Substitutions in an antibody Fv against a RelE/ParE family toxin

The target, a type II toxin-antitoxin system RelE/ParE family toxin: MSYKVEYTSKARKDLKKLPLDITQGIILSINSIKIDPYSYVKKIKGTKNHPLYTHRVGEHRVILDIEDDRLLIIST

The starting Fv, numbered sequentially along VH and along VL: VH: EVQLVQSGAEVKKPGSSVKVSCKASGYTFTNYDMHWVRQAPGQGLEWIGEIDTAPSYTKYNQKFKDRATLTVDKSTSTAYMELSSLRSEDTAVYYCARLPSLPDFTEDAVWGQGTLVTVSS VL: DIQMTQSPSSVSASVGDRVTITCKASQSVNNLLAWYQQKPGKSPKLLIYKAFSRQSGVPSRFSDSGSGTDFTLTISSLQPEDFATYFCQQSLSTPLTFGGGTKVEIK

Structure prediction before any mutation:
């Protein structure tokens, strides 16, 4: 089903530094992929036991963790 | 279950201060801003301000900037709102809440039960 | 600051009626608008966020429409439990601002 999106404190600070239209675009893109995030992300190599992922939104990269029913946004 | 539980009702005299607490449970406290909103009897909702709960900043409605102070205690997952120089028009129910706000577009809103503050001479 | 003008301030309607509530923002809020239901003595309850998404557990008779500055909440067939005050909230920028509310009275 759909994943629940959550933002870390780091991600929140990153987003607050961006222009409003960029922030809105990133958040809407994350919301659009939460139904099937694995189809839209790329795995970050070197994370064997707990892989992290990236999602590109324009010129920005979103670092995220995907667990059971949660999509955790770590940084942008 | 996500909950915000507030301190009890208060009766105050003009010129004094009130500090309302808001204990959060059921989620990662530092991953969401905390908002404070009040509602005077029979009236609409008025945003007081927000605080980053990890904490790095606060923002206040200009109306309250000189009288309101928002703080958090991360170790107890508790947010506080203090309002000084109270007047009769400050009589209201005060809420803490997680609200739809950048970047929290996609989260459900969660409201505390409200704290009635009555200011009378 | 973004002003939210909500109308009507109150409405009396019968069970089964269609009720329409409007919010107008003083500038575009990019569809970052929430609708709340509040019953007497209770905290507000979020019904719809992002103008077109109904929250989980909210009946399908609640819908919204509009964009930019003009938004509408519609209750397609009023039920006895819909007696409440309804508010809009813009979530684009601080200070967050709310409409003045619409009291829906069922008779």
């Amino acid at each position: 089903m759909s994943y629940k999106v959550e933002y870390t404190s780091k991600a929140r600070k990153d987003l607050k530094k961006l222009p409003l239209d960029i922030t809105q675009g990133i958040i809407l893109s994350i919301n659009s992929i939460k139904i099937d995030p694995y189809s839209y992300v790329k795995k970050i190599k070197g994370t064997k036991n707990h892989p992290l992922y990236t999602h590109r939104v324009g010129e920005h990269r979103v670092i995220l963790d995907i667990e059971d029913d949660r999509l955790l946004i770590i940084s942008t | 279950e996500v909950q915000l539980v507030q301190s009890g009702a208060e009766v105050k005299k003009p010129g004094s201060s009130v500090k309302v607490s808001c204990k959060a449970s059921g989620y990662t406290f530092t991953n969401y801003d905390m908002h404070w909103v009040r509602q005077a009897p029979g009236q609409g909702l008025e945003w007081i301000g927000e605080i980053d709960t990890a904490p790095s900043y606060t923002k206040y409605n200009q109306k309250f900037k000189d009288r309101a102070t928002l703080t958090v205690d991360k170790s107890t997952s508790t947010a506080y709102m203090e309002l000084s120089s109270l007047r009769s028009e400050d009589t209201a129910v005060y809420y803490c809440a997680r609200l739809p706000s950048l970047p929290d577009f996609t989260e459900d809103a969660v409201w505390g039960q409200g704290t009635l503050v009555t200011v009378s001479s | 600051d973004i002003q939210m003008t909500q109308s009507p301030s109150s409405v009396s309607a019968s069970v089964g009626d269609r009720v329409t509530i409007t919010c107008k923002a003083s500038q575009s809020v990019n569809n970052l608008l929430a609708w709340y239901q509040q019953k007497p003595g209770k905290s507000p309850k979020l019904l719809i966020y992002k103008a077109f998404s109904r929250q989980s557990g909210v009946p399908s008779r609640f819908s919204d429409s509009g964009s930019g500055t003009d938004f509408t909440l519609t209750i397609s067939s009023l039920q006895p439990e819909d007696f409440a005050t309804y508010f809009c909230q813009q979530s684009l920028s601080t200070p967050l601002t709310f409409g003045g509310g619409t009291k829906v009275e069922i008779k």

However plausible they seem, all structures and binding outcomes here were computed, not measured.

1. VH Y32->N was predicted to impair binding. In the starting design, this CDR-H1 tyrosine rested against target E6, whereas the asparagine variant could not be placed reliably on the target. The short amide may have been unable to replace the ring's broad surface. The starting design remained the incumbent.

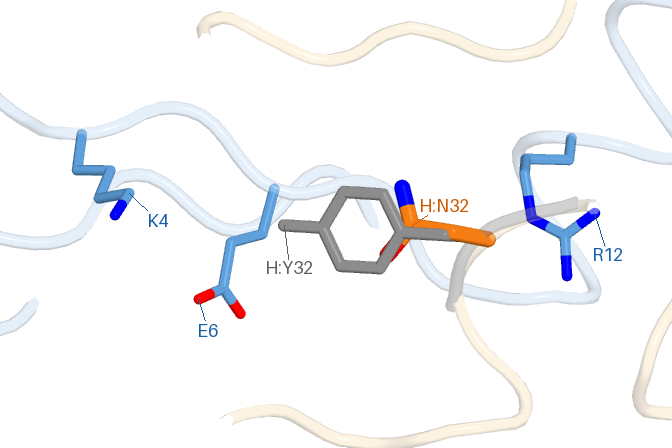
VH Y32->N near target K4, E6 and R12, with the old side chain gray, the new one orange and target residues blue. Here and below, any dashes link polar atoms that lie close in one sampled model; the text counts only contacts that most of the models share.

2. VH P55->D was flagged as probably tighter than the incumbent in the predictions. The CDR-H2 proline had made no lasting contact, while aspartate formed a salt bridge with target K13, the likely source of the gain. VH D52 also paired with target K16 and VH N31 met target T8, although VH Y57 lost its hydrogen bond to that same K16. The substitution was carried forward.

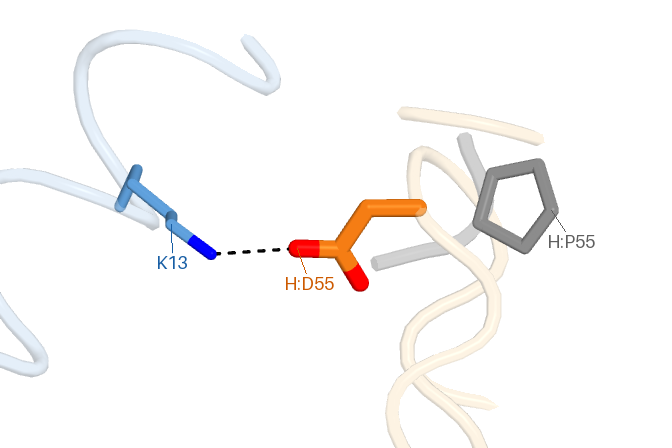
VH P55->D beside target K13.

3. For the binder carrying VH D55->I, modelled association was strongly disfavored relative to the incumbent. Isoleucine has no charge to sustain the salt bridge with target K13, and no dependable binding arrangement emerged. This supported a role for the carboxylate, and VH D55 stayed.

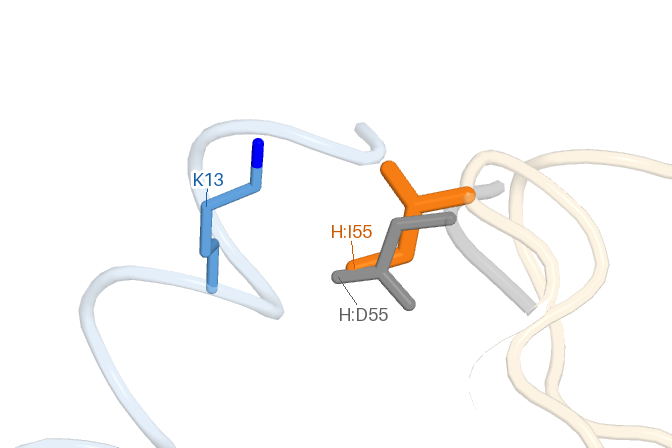
VH D55->I beside target K13.

4. VH N31->K was expected to impair binding severely. The CDR-H1 asparagine had hydrogen-bonded to target E6 and the backbone of S9, lain against Y7 and T8, and bonded to target R12 through its own backbone. The variant had no trustworthy pose and was dropped. A long, positive side chain probably fitted poorly into this polar network beside an arginine.

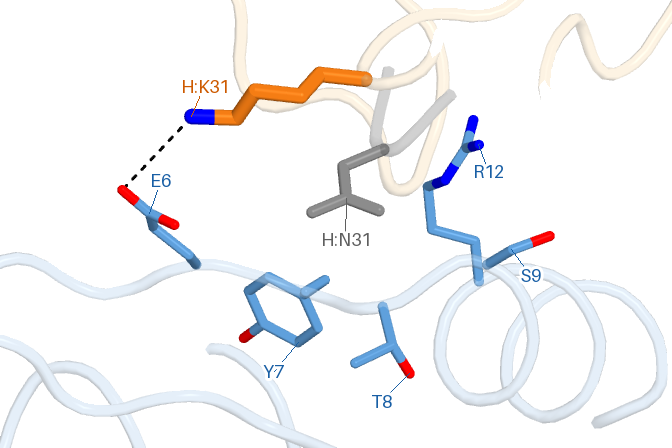
VH N31->K with target E6, Y7, T8, S9 and R12.

5. VH D52->Y was flagged by computation as far looser than the incumbent. This CDR-H2 aspartate had bridged to both target R12 and K16; with tyrosine, the complex was poorly defined. Lost charge, added bulk or both could have been responsible. The aspartate was retained.

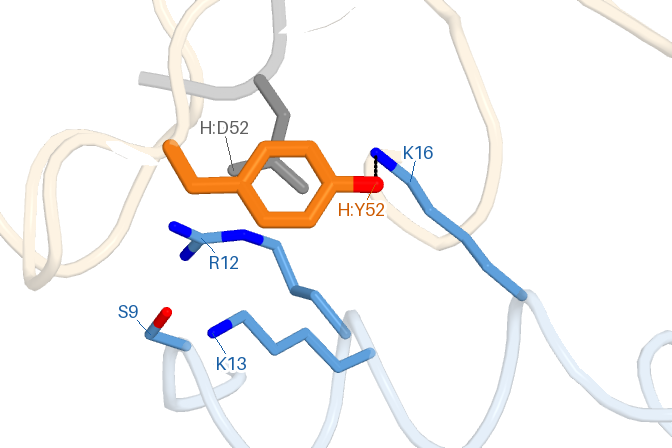
VH D52->Y with target S9, R12, K13 and K16.

6. With VH L102->N/VH P103->E/VL L32->E, predicted association was heavily disfavored. In CDR-H3, L102 had grazed target L20 and I27, and P103 had nestled against target R12, L15 and K16. In CDR-L1, L32 had contacted target Q24. No reliable pose was found, and the incumbent stood. Making three nonpolar side chains polar plausibly spoiled their packing, though their separate effects were unknown.

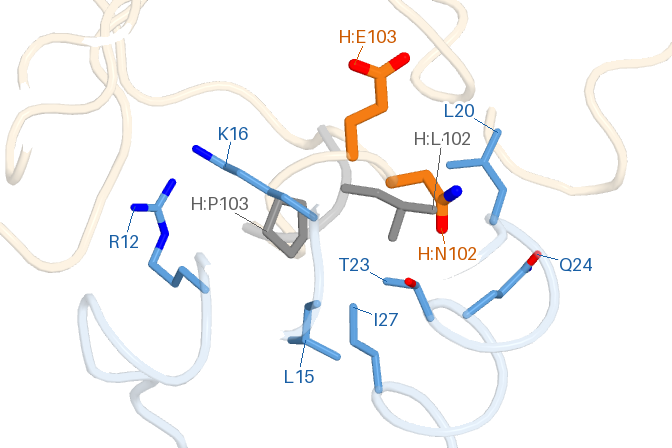
VH L102->N/VH P103->E overlaid on the earlier design's pose, with target R12, L15, K16, L20, T23, Q24 and I27.

7. VL L92->F was computed to weaken binding. Both leucine and phenylalanine at this CDR-L3 position lay against target L20, but VL N30 lost a backbone hydrogen bond to target Q24. The larger ring reached no new partner and may have nudged the neighboring loop. Leucine was kept.

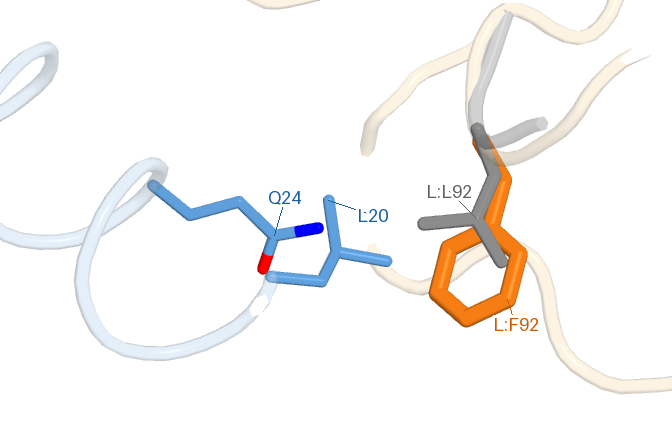
VL L92->F near target L20 and Q24.

8. VH D55->S/VH P103->L/VL F52->E registered as probably looser than the incumbent in the predictions. It removed the acid paired with target K13, the proline seated on target R12, L15 and K16, and the CDR-L2 ring covering target I27 and N31. The variant's placement was uncertain, and any of these losses could have mattered. None of the substitutions was kept.

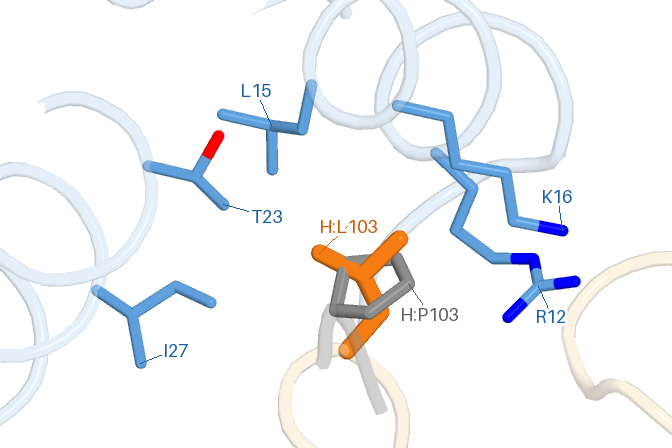
VH P103->L with target R12, L15, K16, T23 and I27.

9. For the binder carrying VH A54->N/VH E107->P/VL R54->S, modelled association was strongly favored over the incumbent. VH N54 in CDR-H2 settled against target S9, which alanine had only brushed. VH P107 in CDR-H3 gave up a salt bridge to target K34, and VL position 54 in CDR-L2 had no persistent contact before or after. Elsewhere, VH T30 and D33 gained contacts with target R12, and VH Y32 hydrogen-bonded to target E6. Links from VH N31, VH D52 and VL N30 to target T8, K16 and Q24, respectively, were lost. These mixed changes did not readily explain so large a gain. All three substitutions entered the incumbent.

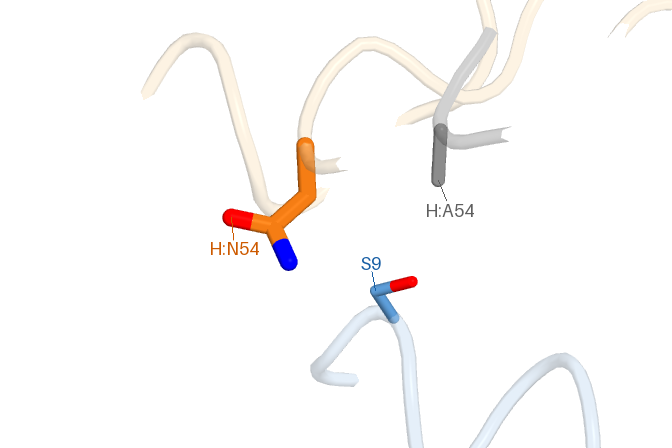
VH A54->N beside target S9.

10. VH N54->A/VH Y57->E/VH P107->E was predicted to improve binding. Two substitutions restored starting residues: alanine again only brushed target S9, and VH E107 recovered its bridge to target K34. In CDR-H2, E57 formed a salt bridge with target K13, which tyrosine had scarcely reached, while VH N31 lost contact with target Y7. Better charge pairing was a reasonable explanation, although no substitution was tested alone. This variant, still carrying VL S54, became the incumbent.

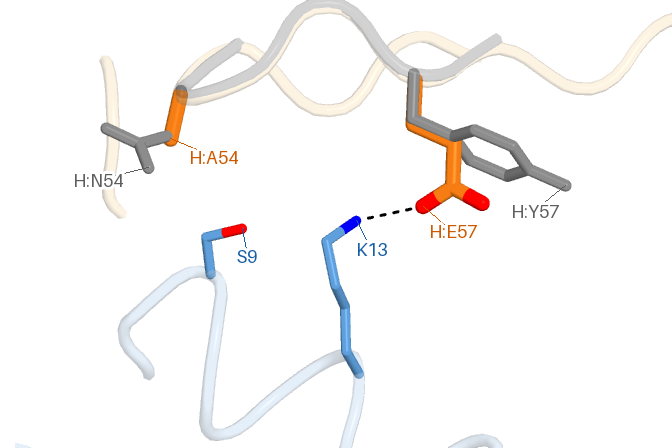
VH N54->A/VH Y57->E with target S9 and K13.

11. VH Y32->D/VH D52->E/VH P103->Q came out far looser than the incumbent in the modelling and was discarded. The tyrosine had engaged target E6, the aspartate target S9, R12 and K13, and the proline target R12, L15 and K16. No convincing pose remained. Since the variant was more negative overall, the result suggested that extra charge could not make up for altered shape and reach.

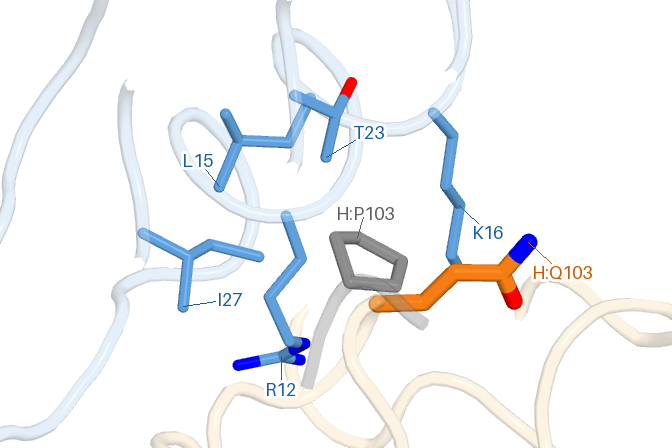
VH P103->Q overlaid on the earlier design's pose, with target R12, L15, K16, T23 and I27.

12. With VH D52->N, computed association was disfavored relative to the incumbent. Aspartate had hydrogen-bonded to target S9 and bridged to R12 and K13, whereas asparagine merely skimmed S9 and K13. The binder shifted, so that target R12 traded contacts with VH T30 and D33 for others with VH Y32 and S101. Because the amide is nearly the same size as the acid, charge itself appeared to matter here. VH D52 stayed.

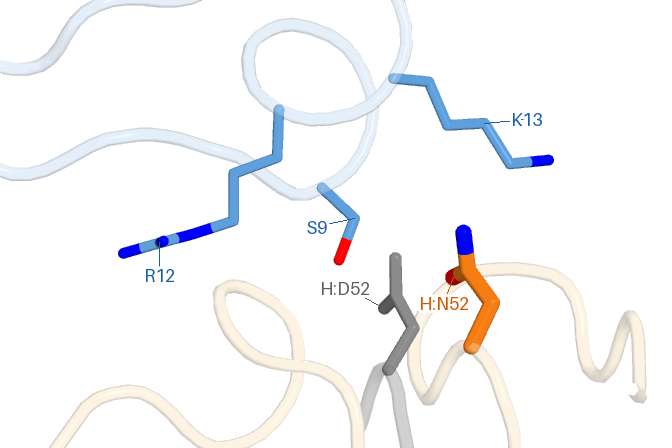
VH D52->N with target S9, R12 and K13.

13. VH D55->Y was expected to impair binding greatly. Tyrosine lay against target S9 and K13, but the salt bridge to that lysine was gone. Target K16 switched from VH E50 to VH D52, VH Y32 lost its hydrogen bond to target E6, and VH D33 no longer pressed against target R12. As with isoleucine, bulk seemed a poor replacement for the carboxylate, which was retained.

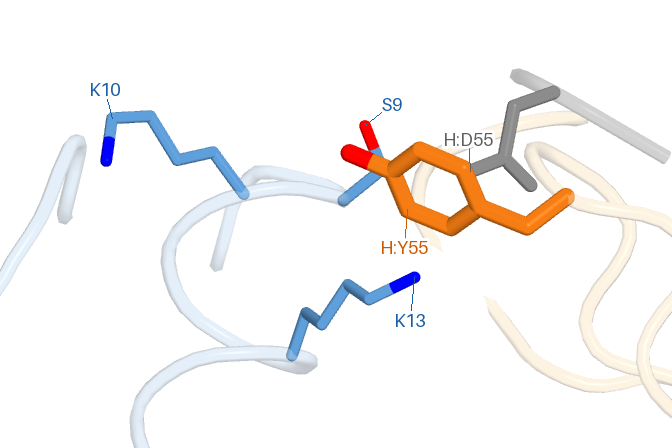
VH D55->Y with target S9, K10 and K13.

14. VH D33->E/VH D52->S/VH D104->N was flagged by computation as probably looser than the incumbent. The longer acid in CDR-H1 kept the bridge to target K16 but lost R12. Serine gave up the bridges to target R12 and K13, and N104 in CDR-H3 added only glancing contact with target Y7 and I27. The pose moved, and VH E50 lost its bridge to target K16. A disrupted charge network was the likely cost, though no single substitution could be blamed. The incumbent stood.

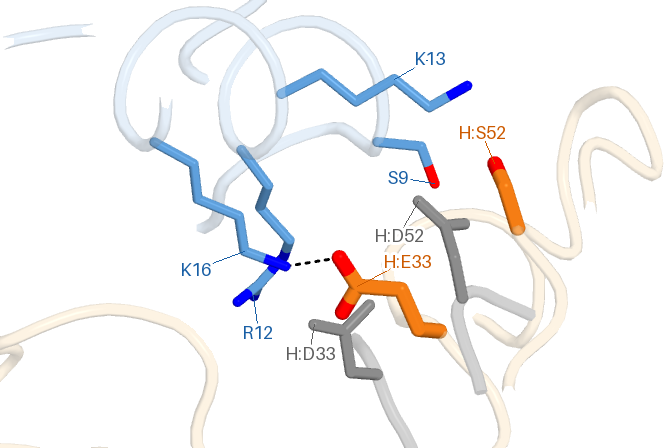
VH D33->E/VH D52->S with target S9, R12, K13 and K16.

15. For the binder carrying VL N31->D, predicted association was on par with the incumbent. Both side chains at this CDR-L1 position hydrogen-bonded to target Q24, presumably because either can accept a bond from glutamine. Added contacts, including VL N30 with target L20 and VL F52 with target I27, brought no clear benefit. The substitution was not adopted.

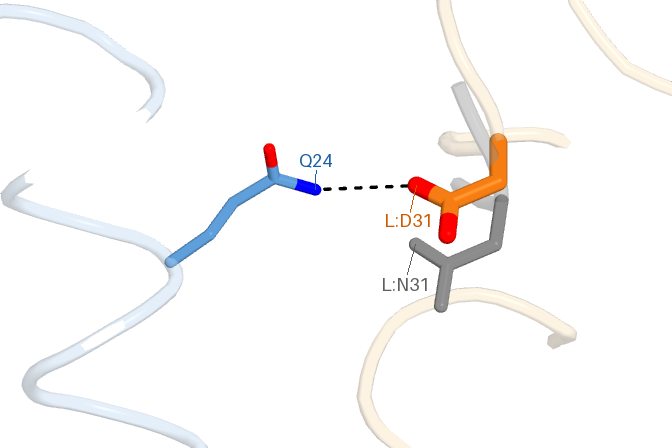
VL N31->D beside target Q24.

The best design was that of step 10, which differed from the start by VH P55->D/VH Y57->E/VL R54->S and ranked far above it, with a confidently predicted interface.

Its sequence: VH: EVQLVQSGAEVKKPGSSVKVSCKASGYTFTNYDMHWVRQAPGQGLEWIGEIDTADSETKYNQKFKDRATLTVDKSTSTAYMELSSLRSEDTAVYYCARLPSLPDFTEDAVWGQGTLVTVSS VL: DIQMTQSPSSVSASVGDRVTITCKASQSVNNLLAWYQQKPGKSPKLLIYKAFSSQSGVPSRFSDSGSGTDFTLTISSLQPEDFATYFCQQSLSTPLTFGGGTKVEIK

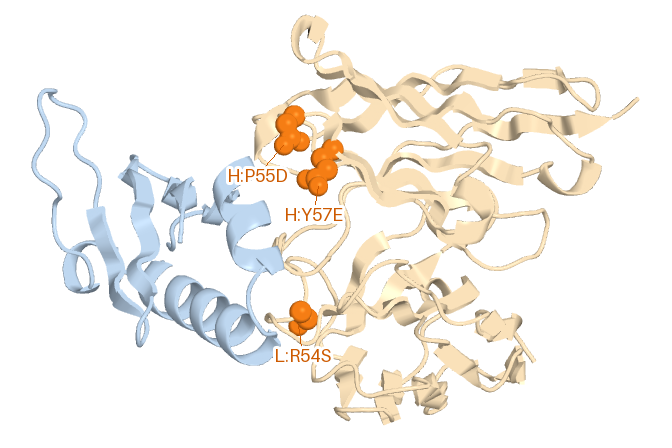
The whole final complex, with the target pale blue, the binder pale orange and side chains that differ from the start as orange spheres.

Above all, the predictions favored acidic side chains facing target R12, K13 and K16, supplied by VH D33, E50, D52, D55 and E57. The evidence was firmest for aspartate at VH 52 and 55, where every alternative tested alone ranked lower. VH E107 and D108 added bridges to target K34 and K4. Beside target E6, the preferred residues were a small amide at VH 31 and tyrosine at VH 32.

The favored design also placed nonpolar VH P103, VH F105 and VL L92 against target L15, I27 and L20, respectively, and VL F52 against target N31, though only VL 92 was varied alone. At target Q24, either asparagine or aspartate served at VL 31.

The predictions argued against neutral or bulky replacements at VH 52 and 55, lysine at VH 31, loss of the ring at VH 32, and phenylalanine at VL 92. Every combination that replaced VH P103 also ranked lower. Negative charge appeared to help where it could reach a basic partner without sacrificing existing packing.